User: The target is a lipid/polyisoprenoid-binding YceI-like domain-containing protein from Polyangiaceae.

Target sequence: MAELNLDPAASRLTLRTRAAGMLARLAHDLELEAKHLRGHARVEGDTWTAELQIPVESLSVAGTLRGERLDPSALSASDRGEIERRVRDEVLRGTQEVKIQASGRTRTRAEVRIVLQGAETRLSAALDTREGPGGALTVSGSCRLSLRDLKIAEIKGPLGAFKIRDDVEVRFDITLRPTST

Starting nanobody, numbered sequentially along the chain: EVQLVESGGGLVRAGGSLRLSCAASLRGLTLNKYIVGWFRQDPGKEREFVAAIKWSSGITSYPDSVKGRFTISKDNARNAVYLQMNNLKPEDTAVYYCAVFSPIVSVPNDPVYWGQGTQVTVSS

Co-folded model of the target and the binder:
């Protein structure tokens, strides 16, 4: 059994929110980024388990989206700060971290459990797992997360003319390194 | 403080035209960060979207019910938004409200700034 730790400096998780409704074309689609991830994995052959923690305070606005293109300069530092503060305080309401448990019988698919303030959801994600030097593993993929399944209130504009889509795209690129011997 | 003052409403025959104005006064804020829009309300019904313009880009949006008949425009120098309404129909009769709101939909409780409204009445 190999034990590995997540390398926060070489790991990245992003969330992409999209507007819907009649005014969606006027709204900002956003990419948020989580850094300072923590995690540990245990691997035995193809079977594995992992635990990850995402510090909510590390969530930041990376920029706005036009299609798949990120514009990191579209919002001022002040606007980004206001969004980040309101997400922490009003959407996530004092949660300090998001806890994630994952497991699999292959290195190509994860069964994922996400826990937020007593709410939980389960999903499956396809993985692209690659071996690197020194026994490191790089794991990448994407999945869709339902805000409603995590008991997050619907985020909408005036009279519901636009809203954030319930399905949030999550993308990840995680580096795991063997524990020191 | 945000103040929105609508004007230009009135009585007009079907097929006629009206131009509504909304003058915005934003203490400590600029319209550049906002969407400005027009909504309307019949008595006993909910407000409905009519037209909107994103201030920074000039991109506009309209529902099918008014597309081709109504045009929203802005005047940067006057901090004003206009709604040109052509080929008016009796079903366009409503109180028309100007609104300012953020294009960033990140939290459930973003404020909307509303004007007091202006009556438009279209007679057959």
């Amino acid at each position: 059994m190999a034990e590995l730790n997540l390398d926060p400096a070489a790991s990245r998780l992003t969330l992409r929110t999209r507007a819907a409704g009649m005014l969606a074309r006027l709204a900002h689609d956003l990419e948020l980024e989580a850094k300072h991830l923590r995690g540990h994995a245990r691997v035995e052959g193809d079977t594995w388990t992992a635990e990850l923690q995402i510090p909510v305070e590390s969530l930041s606005v990376a920029g706005t989206l036009r299609g798949e293109r990120l514009d990191p300069s579209a919002l001022s530092a002040s606007d980004r700060g206001e969004i980040e503060r309101r997400v922490r305080d009003e959407v996530l309401r004092g949660t300090q971290e998001v806890k994630i448990q994952a497991s699999g019988r292959t290195r190509t698919r994860a069964e994922v459990r996400i826990v937020l303030q007593g709410a939980e959801t389960r999903l499956s994600a396809a993985l692209d797992t690659r071996e690197g030097p020194g026994g490191a593993l790089t794991v990448s993929g994407s999945c869709r997360l339902s805000l409603r399944d995590l008991k997050i209130a619907e985020i909408k504009g005036p009279l519901g003319a636009f809203k954030i889509r319930d399905d949030v795209e999550v993308r990840f690129d995680i580096t795991l390194r063997p524990t020191s011997t | 403080e945000v103040q929105l003052v609508e004007s230009g409403g009135g009585l007009v025959r079907a097929g006629g035209s009206l131009r509504l104005s909304c003058a915005a006064s934003l203490r400590g804020l600029t319209l550049n960060k906002y969407i400005v829009g027009w909504f309307r309300q019949d008595p006993g019904k909910e407000r409905e979207f009519v037209a909107a313009i994103k201030w920074s880009s000039g991109i506009t949006s309209y529902p099918d019910s008014v597309k081709g008949r109504f045009t929203i425009s802005k005047d940067n120098a006057r901090n004003a938004v206009y709604l040109q309404m052509n080929n008016l129909k009796p079903e366009d009769t409503a109180v028309y409200y100007c609104a300012v709101f953020s294009p960033i939909v990140s939290v459930p409780n973003d404020p909307v700034y509303w004007g007091q409204g202006t009556q438009v009445t279209v007679s057959s």

Every structure and binding effect discussed here is computed, not measured.

In round 1, what does S61T do in the binder's CDR2?

Reply: Predicted binding is essentially unchanged. S61 hydrogen-bonds to the backbone of the target's M22 and rests against its L26. Threonine gives up the bond but touches both R25 and L26, perhaps an even trade. The starting design remains the running best.

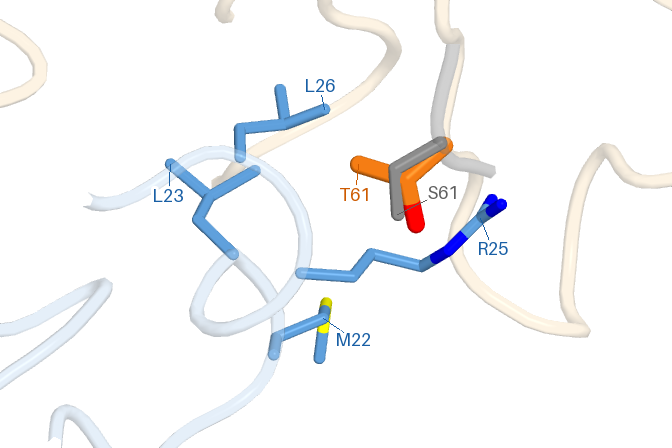
S61T near the target's M22, L23, R25 and L26, with the old side chain gray, the new one orange and target residues blue. Here and below, any dashes link polar atoms that lie close in one sampled model; the text goes by what most predictions agree on, which may be fewer bonds.

User: Round 2 combines K54R in CDR2 with V107T and P108K in CDR3. What happens?

Reply: Predicted affinity increases, and this becomes the running best. V107 lies against the target's R86, E90 and V91, whereas threonine hydrogen-bonds to the E90 backbone and nestles among V91, A153 and I155. K108 reaches the acidic E90, where proline made little contact. R54, however, loses the lysine's backbone bond and packing with target L26. The CDR3 pair may supply the gain, but no change is tested alone.

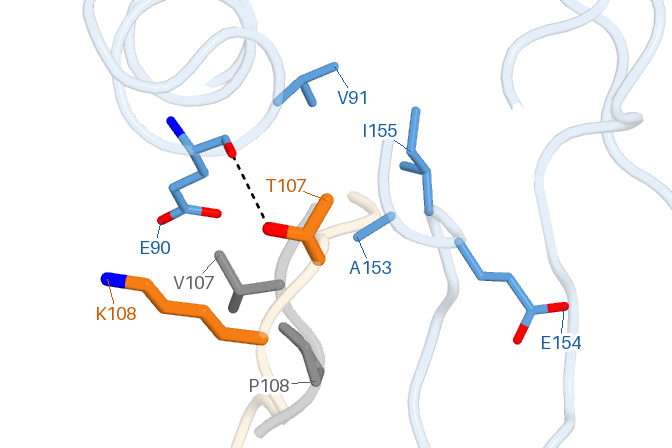
V107T and P108K near the target's E90, V91, A153 and I155, with the old binder laid onto the new pose.

User: What about A52L, S102L and I104E in round 3?

Reply: Together they are expected to hurt badly, so none is kept. L52 adds contact with the target's L23 and L26, while L102 stays peripheral. I104 had packed along the target helix bearing D79, E82, I83 and R86. Glutamate forms a salt bridge with R86 but loses the other packing and sits near the negative D79 and E82, making repulsion a plausible cause.

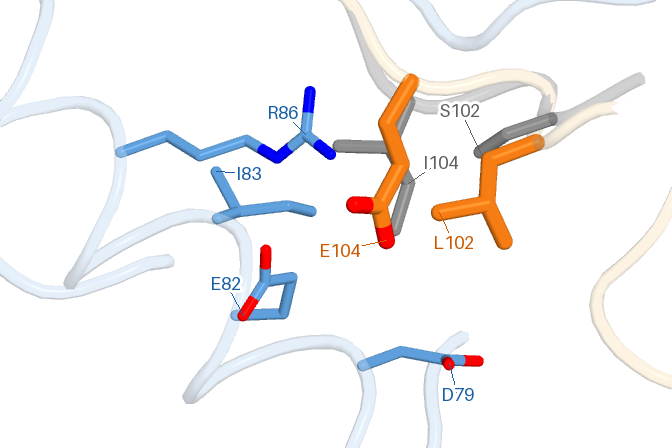
I104E and S102L with the target's D79, E82, I83 and R86.

User: Round 4 tries K33L in CDR1. How does it fare?

Reply: Predicted binding is reduced, and lysine stays. K33 hydrogen-bonds to the target's S78 and forms a salt bridge with D79. Leucine can do neither and hardly reaches them, suggesting that this spot favors a long, positive side chain.

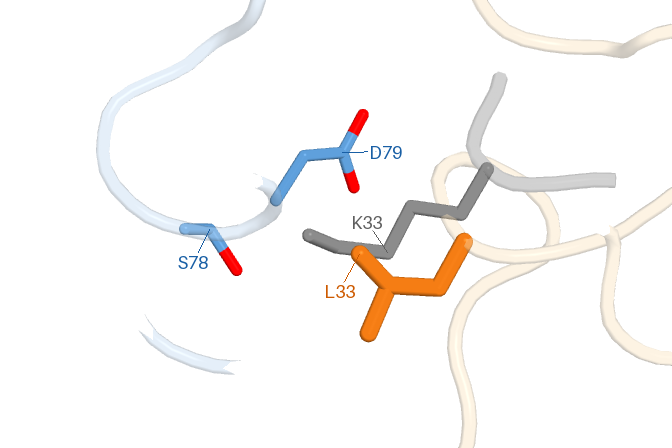
K33L beside the target's S78 and D79.

User: And S61P in round 5?

Reply: It is predicted to be neutral, and is not carried forward. Proline trades serine's bond to target M22 and contact with R25 for contact with L23, still touching L26. The binder's T60 also loses its backbone bond to R25. As with threonine, the M22 bond appears dispensable.

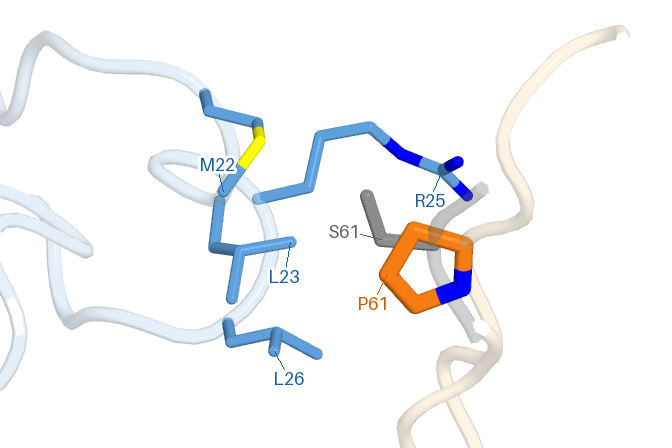
S61P with the target's M22, L23, R25 and L26.

User: Round 6 brings I35W, I59E and K108N. What is the result?

Reply: Predicted affinity decreases sharply, and the set is dropped. In CDR1, I35 touches the target's L26 and F162; tryptophan keeps L26 and bonds to its backbone, but loses F162. In CDR2, glutamate abandons I59's contacts with target R25 and L26. N108 still touches E90, without a positive charge. Lost hydrophobic packing may matter, though the changes cannot be separated.

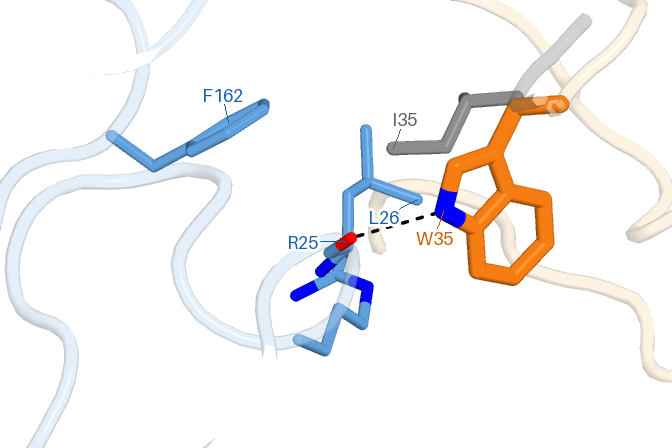
I35W near the target's R25, L26 and F162.

User: How do R54L, S61G and T107R do in round 7?

Reply: The combination is expected to hurt and is not kept. L54 gains packing with the target's L26, while G61 loses nearly all of serine's contacts. R107 keeps the backbone bond to target E90 and adds a salt bridge, but leaves V91, A153 and I155. The new charge pair may not repay the lost packing.

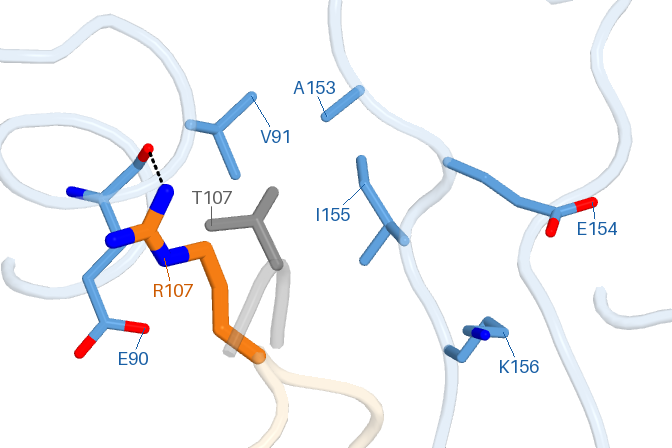
T107R near the target's E90, V91, A153 and I155.

User: Round 8 is V105P, in CDR3. What does that do?

Reply: Predicted binding is improved, giving a new running best. Like valine, proline fits against the target's I155, K156, F162 and I164, with a backbone hydrogen bond to R86. Elsewhere, the binder's K33 loses its salt bridge, and its I35 and F101 lose target F162. The contacts don't explain the gain; proline may stiffen the loop in a suitable shape.

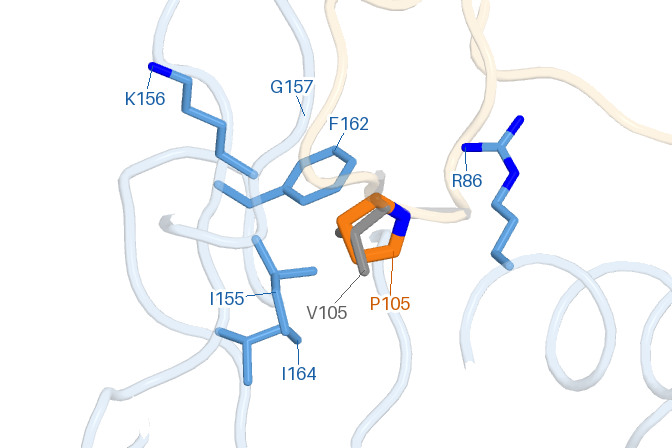
V105P among the target's R86, I155, K156, F162 and I164.

User: What does its CDR3 neighbor S102R do in round 9?

Reply: This change is predicted to be deleterious, so serine stays. S102 only grazes the target, whereas arginine forms a salt bridge with target D79. That looks favorable and leaves the result unexplained, although a bulky side chain could strain the loop.

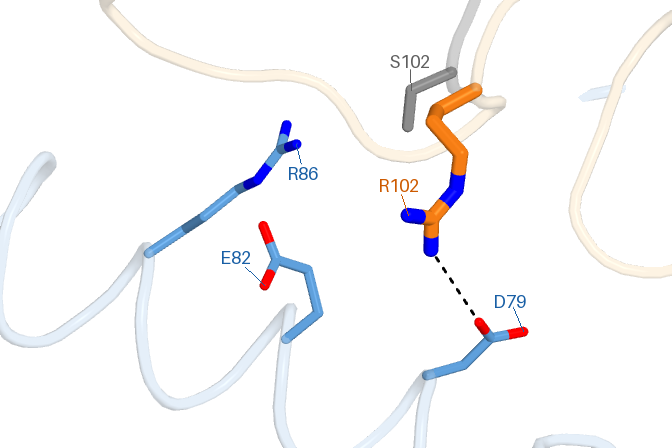
S102R with the target's D79, E82 and R86.

User: Round 10 tests K33T, F101I and D110N. What comes of it?

Reply: Predicted affinity decreases, and all three are discarded. T33 touches the target's D79 but loses lysine's bond to S78. In CDR3, F101 spans target L23, P158 and L159, while isoleucine reaches only P158. N110 replaces a salt bridge to target R86 with a hydrogen bond and adds contact with P158. Any of these could contribute.

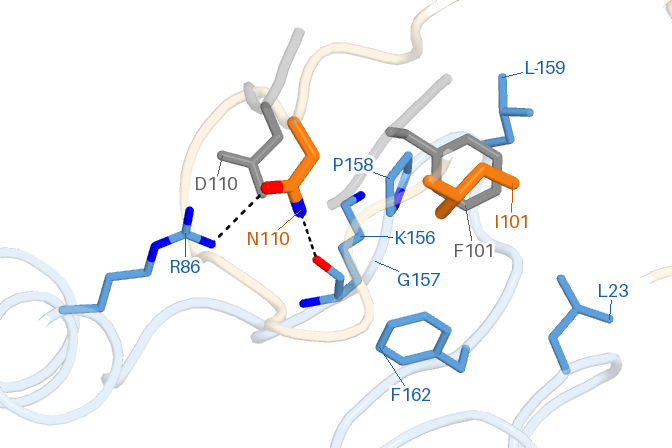
F101I and D110N near the target's L23, R86, P158 and L159.

User: And I35V, I59T and F101L in round 11?

Reply: Predicted binding is reduced, leaving the running best as it is. The smaller V35 and T59 both keep contact with the target's L26. L101 holds P158 but loses L23 and L159, hinting that phenylalanine's flat ring spans this hydrophobic surface better. The binder's P105 also loses its backbone bond to target R86.

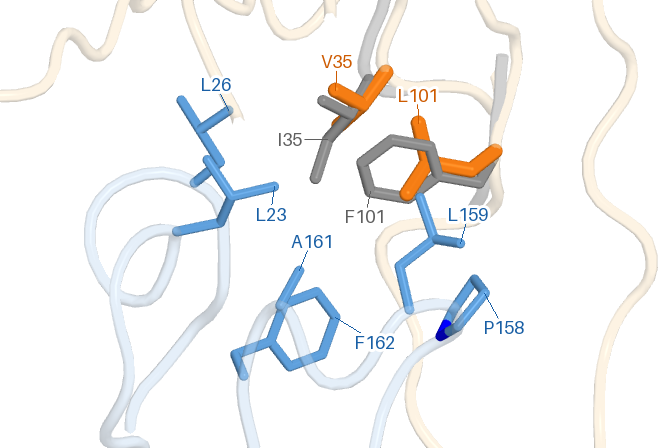
F101L and I35V near the target's L23, L26, P158 and L159.

User: Round 12 has F101Y, I104F and D110N. How does that go?

Reply: The set is predicted to be strongly deleterious and is dropped. Y101 also retains only the target's P158, so a ring alone seems insufficient. F104 keeps isoleucine's contacts and adds target H28 and D79. N110 gives up the R86 salt bridge for hydrogen bonds to R86 and the K156 backbone, plus contact with P158. Given these gains, the contacts don't readily explain so large a decline.

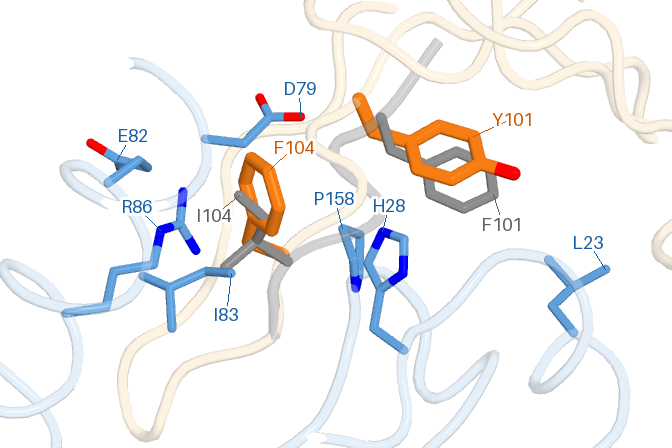
I104F and F101Y near the target's L23, H28, D79, E82, I83, R86 and P158.

User: What about T60V, F101M and S106F in round 13?

Reply: They are expected to hurt, and none is retained. V60 preserves the backbone bond to the target's R25, while M101 loses L23 and L159. In CDR3, S106 hydrogen-bonds to target E90 and pairs backbones with K156. Phenylalanine exchanges those bonds for a backbone bond to R86 and broad packing that includes I83, V87, V91, I155 and I164. That extra packing apparently cannot offset the combined losses.

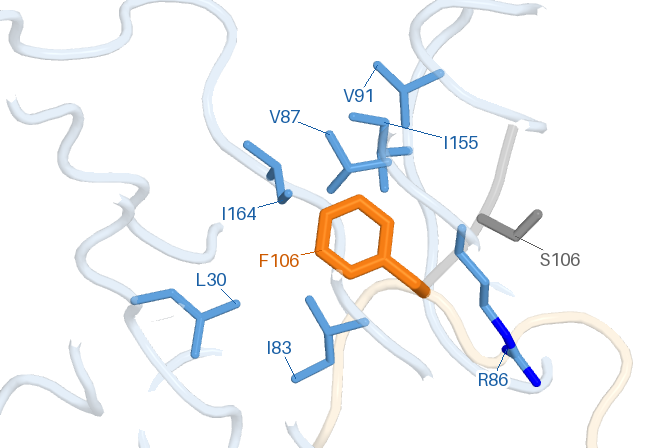
S106F among the target's I83, R86, V87, V91, I155 and I164.

User: Round 14 makes K33R, S57D and P103Y. What follows?

Reply: The trio is predicted to be beneficial and becomes the running best. K33 had only its bond to the target's S78. Arginine, with more hydrogen-bond donors, binds both the side chain and backbone of S78, lies against D79 and E82, and restores the D79 salt bridge. In CDR3, Y103 replaces a glancing proline, packing against target H28 and L75 and hydrogen-bonding to D79. Neither serine nor aspartate at binder position 57 makes steady contact, so R33 and Y103 are the likelier contributors.

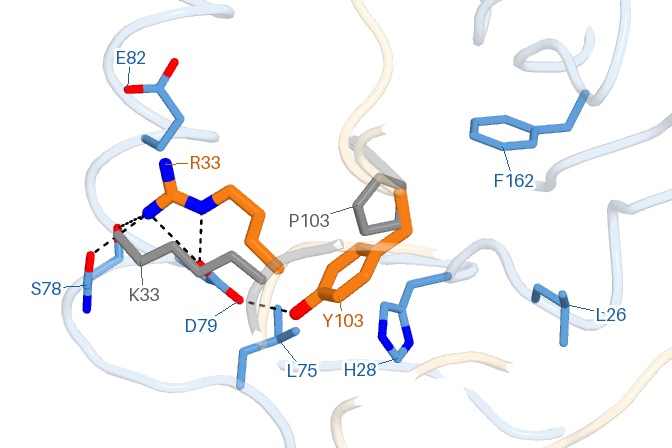
K33R and P103Y near the target's H28, L75, S78, D79 and E82.

User: In round 15, what do S61P, I104Q and S106D do?

Reply: Predicted affinity decreases greatly, and the set is rejected. The modelled complex is too uncertain to assign new contacts. Previously, S61 touched the target's L26, I104 lay along its D79 to R86 stretch, and S106 bonded to E90 and K156. Since S61P was neutral earlier, suspicion falls on losing the hydrophobic I104 or placing aspartate near the negative E90.

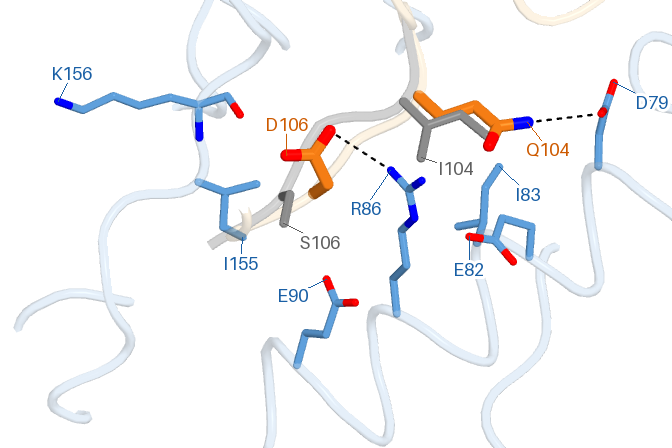
S106D and I104Q with the target's D79, E82, I83, R86, E90 and K156.

User: Round 16 tries R54K, D57S and Y103P. What is the effect?

Reply: Predicted binding is reduced, so the running best stands. K54 matches arginine's present bonds to the target's H28 and L26 backbone, and S57 remains out of steady contact. P103 loses tyrosine's packing with target H28 and L75 and its bond to D79, while the binder's R33 loses some contacts too. This supports a role for Y103 without isolating it.

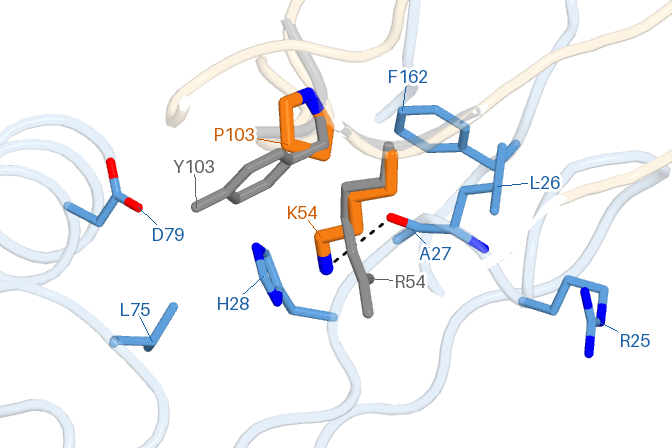
R54K and Y103P near the target's L26, H28, L75 and D79.

User: Which design is best overall?

Reply: The round 14 design, carrying K33R, K54R, S57D, P103Y, V105P, V107T and P108K. Its predicted binding is greatly improved over the start, and its modelled interface is confident.

Final sequence: EVQLVESGGGLVRAGGSLRLSCAASLRGLTLNRYIVGWFRQDPGKEREFVAAIRWSDGITSYPDSVKGRFTISKDNARNAVYLQMNNLKPEDTAVYYCAVFSYIPSTKNDPVYWGQGTQVTVSS

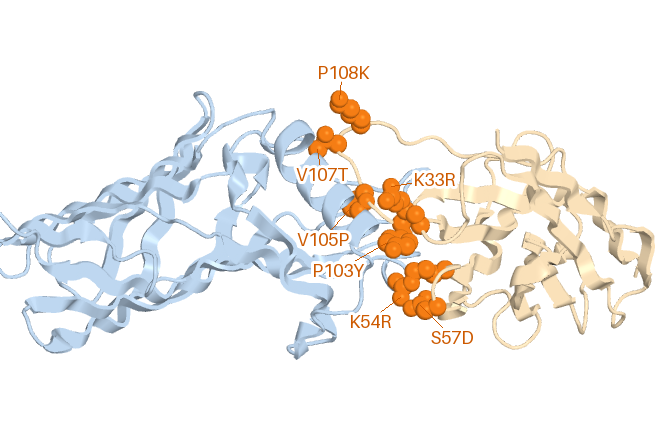
The whole final complex, with the target pale blue, the binder pale orange and side chains that differ from the start as orange spheres.

User: What does this target want from a binder?

Reply: The predictions favor a long, positive side chain at binder position 33 and tyrosine at 103, converging on the target's D79. In CDR3, they also favor F101 across target L23, P158 and L159, I104 against the helix, and P105 against I155, F162 and I164. The small, polar S106 and T107 suit the region around target E90 and V91, while K108 and D110 complement E90 and R86.

The binder's I35 and I59 cover target L26, and its framework F39, F49 and W114 meet M22, L23 and L159, though these framework positions go untested. Binder position 61 tolerates threonine or proline.

The predictions argue against leucine at binder position 33 and arginine at 102. With less certainty, because the changes come in groups, they disfavor replacing F101, I104 or D110, or putting acidic side chains near the target's D79, E82 and E90. An added salt bridge or broader packing does not by itself ensure better predicted binding.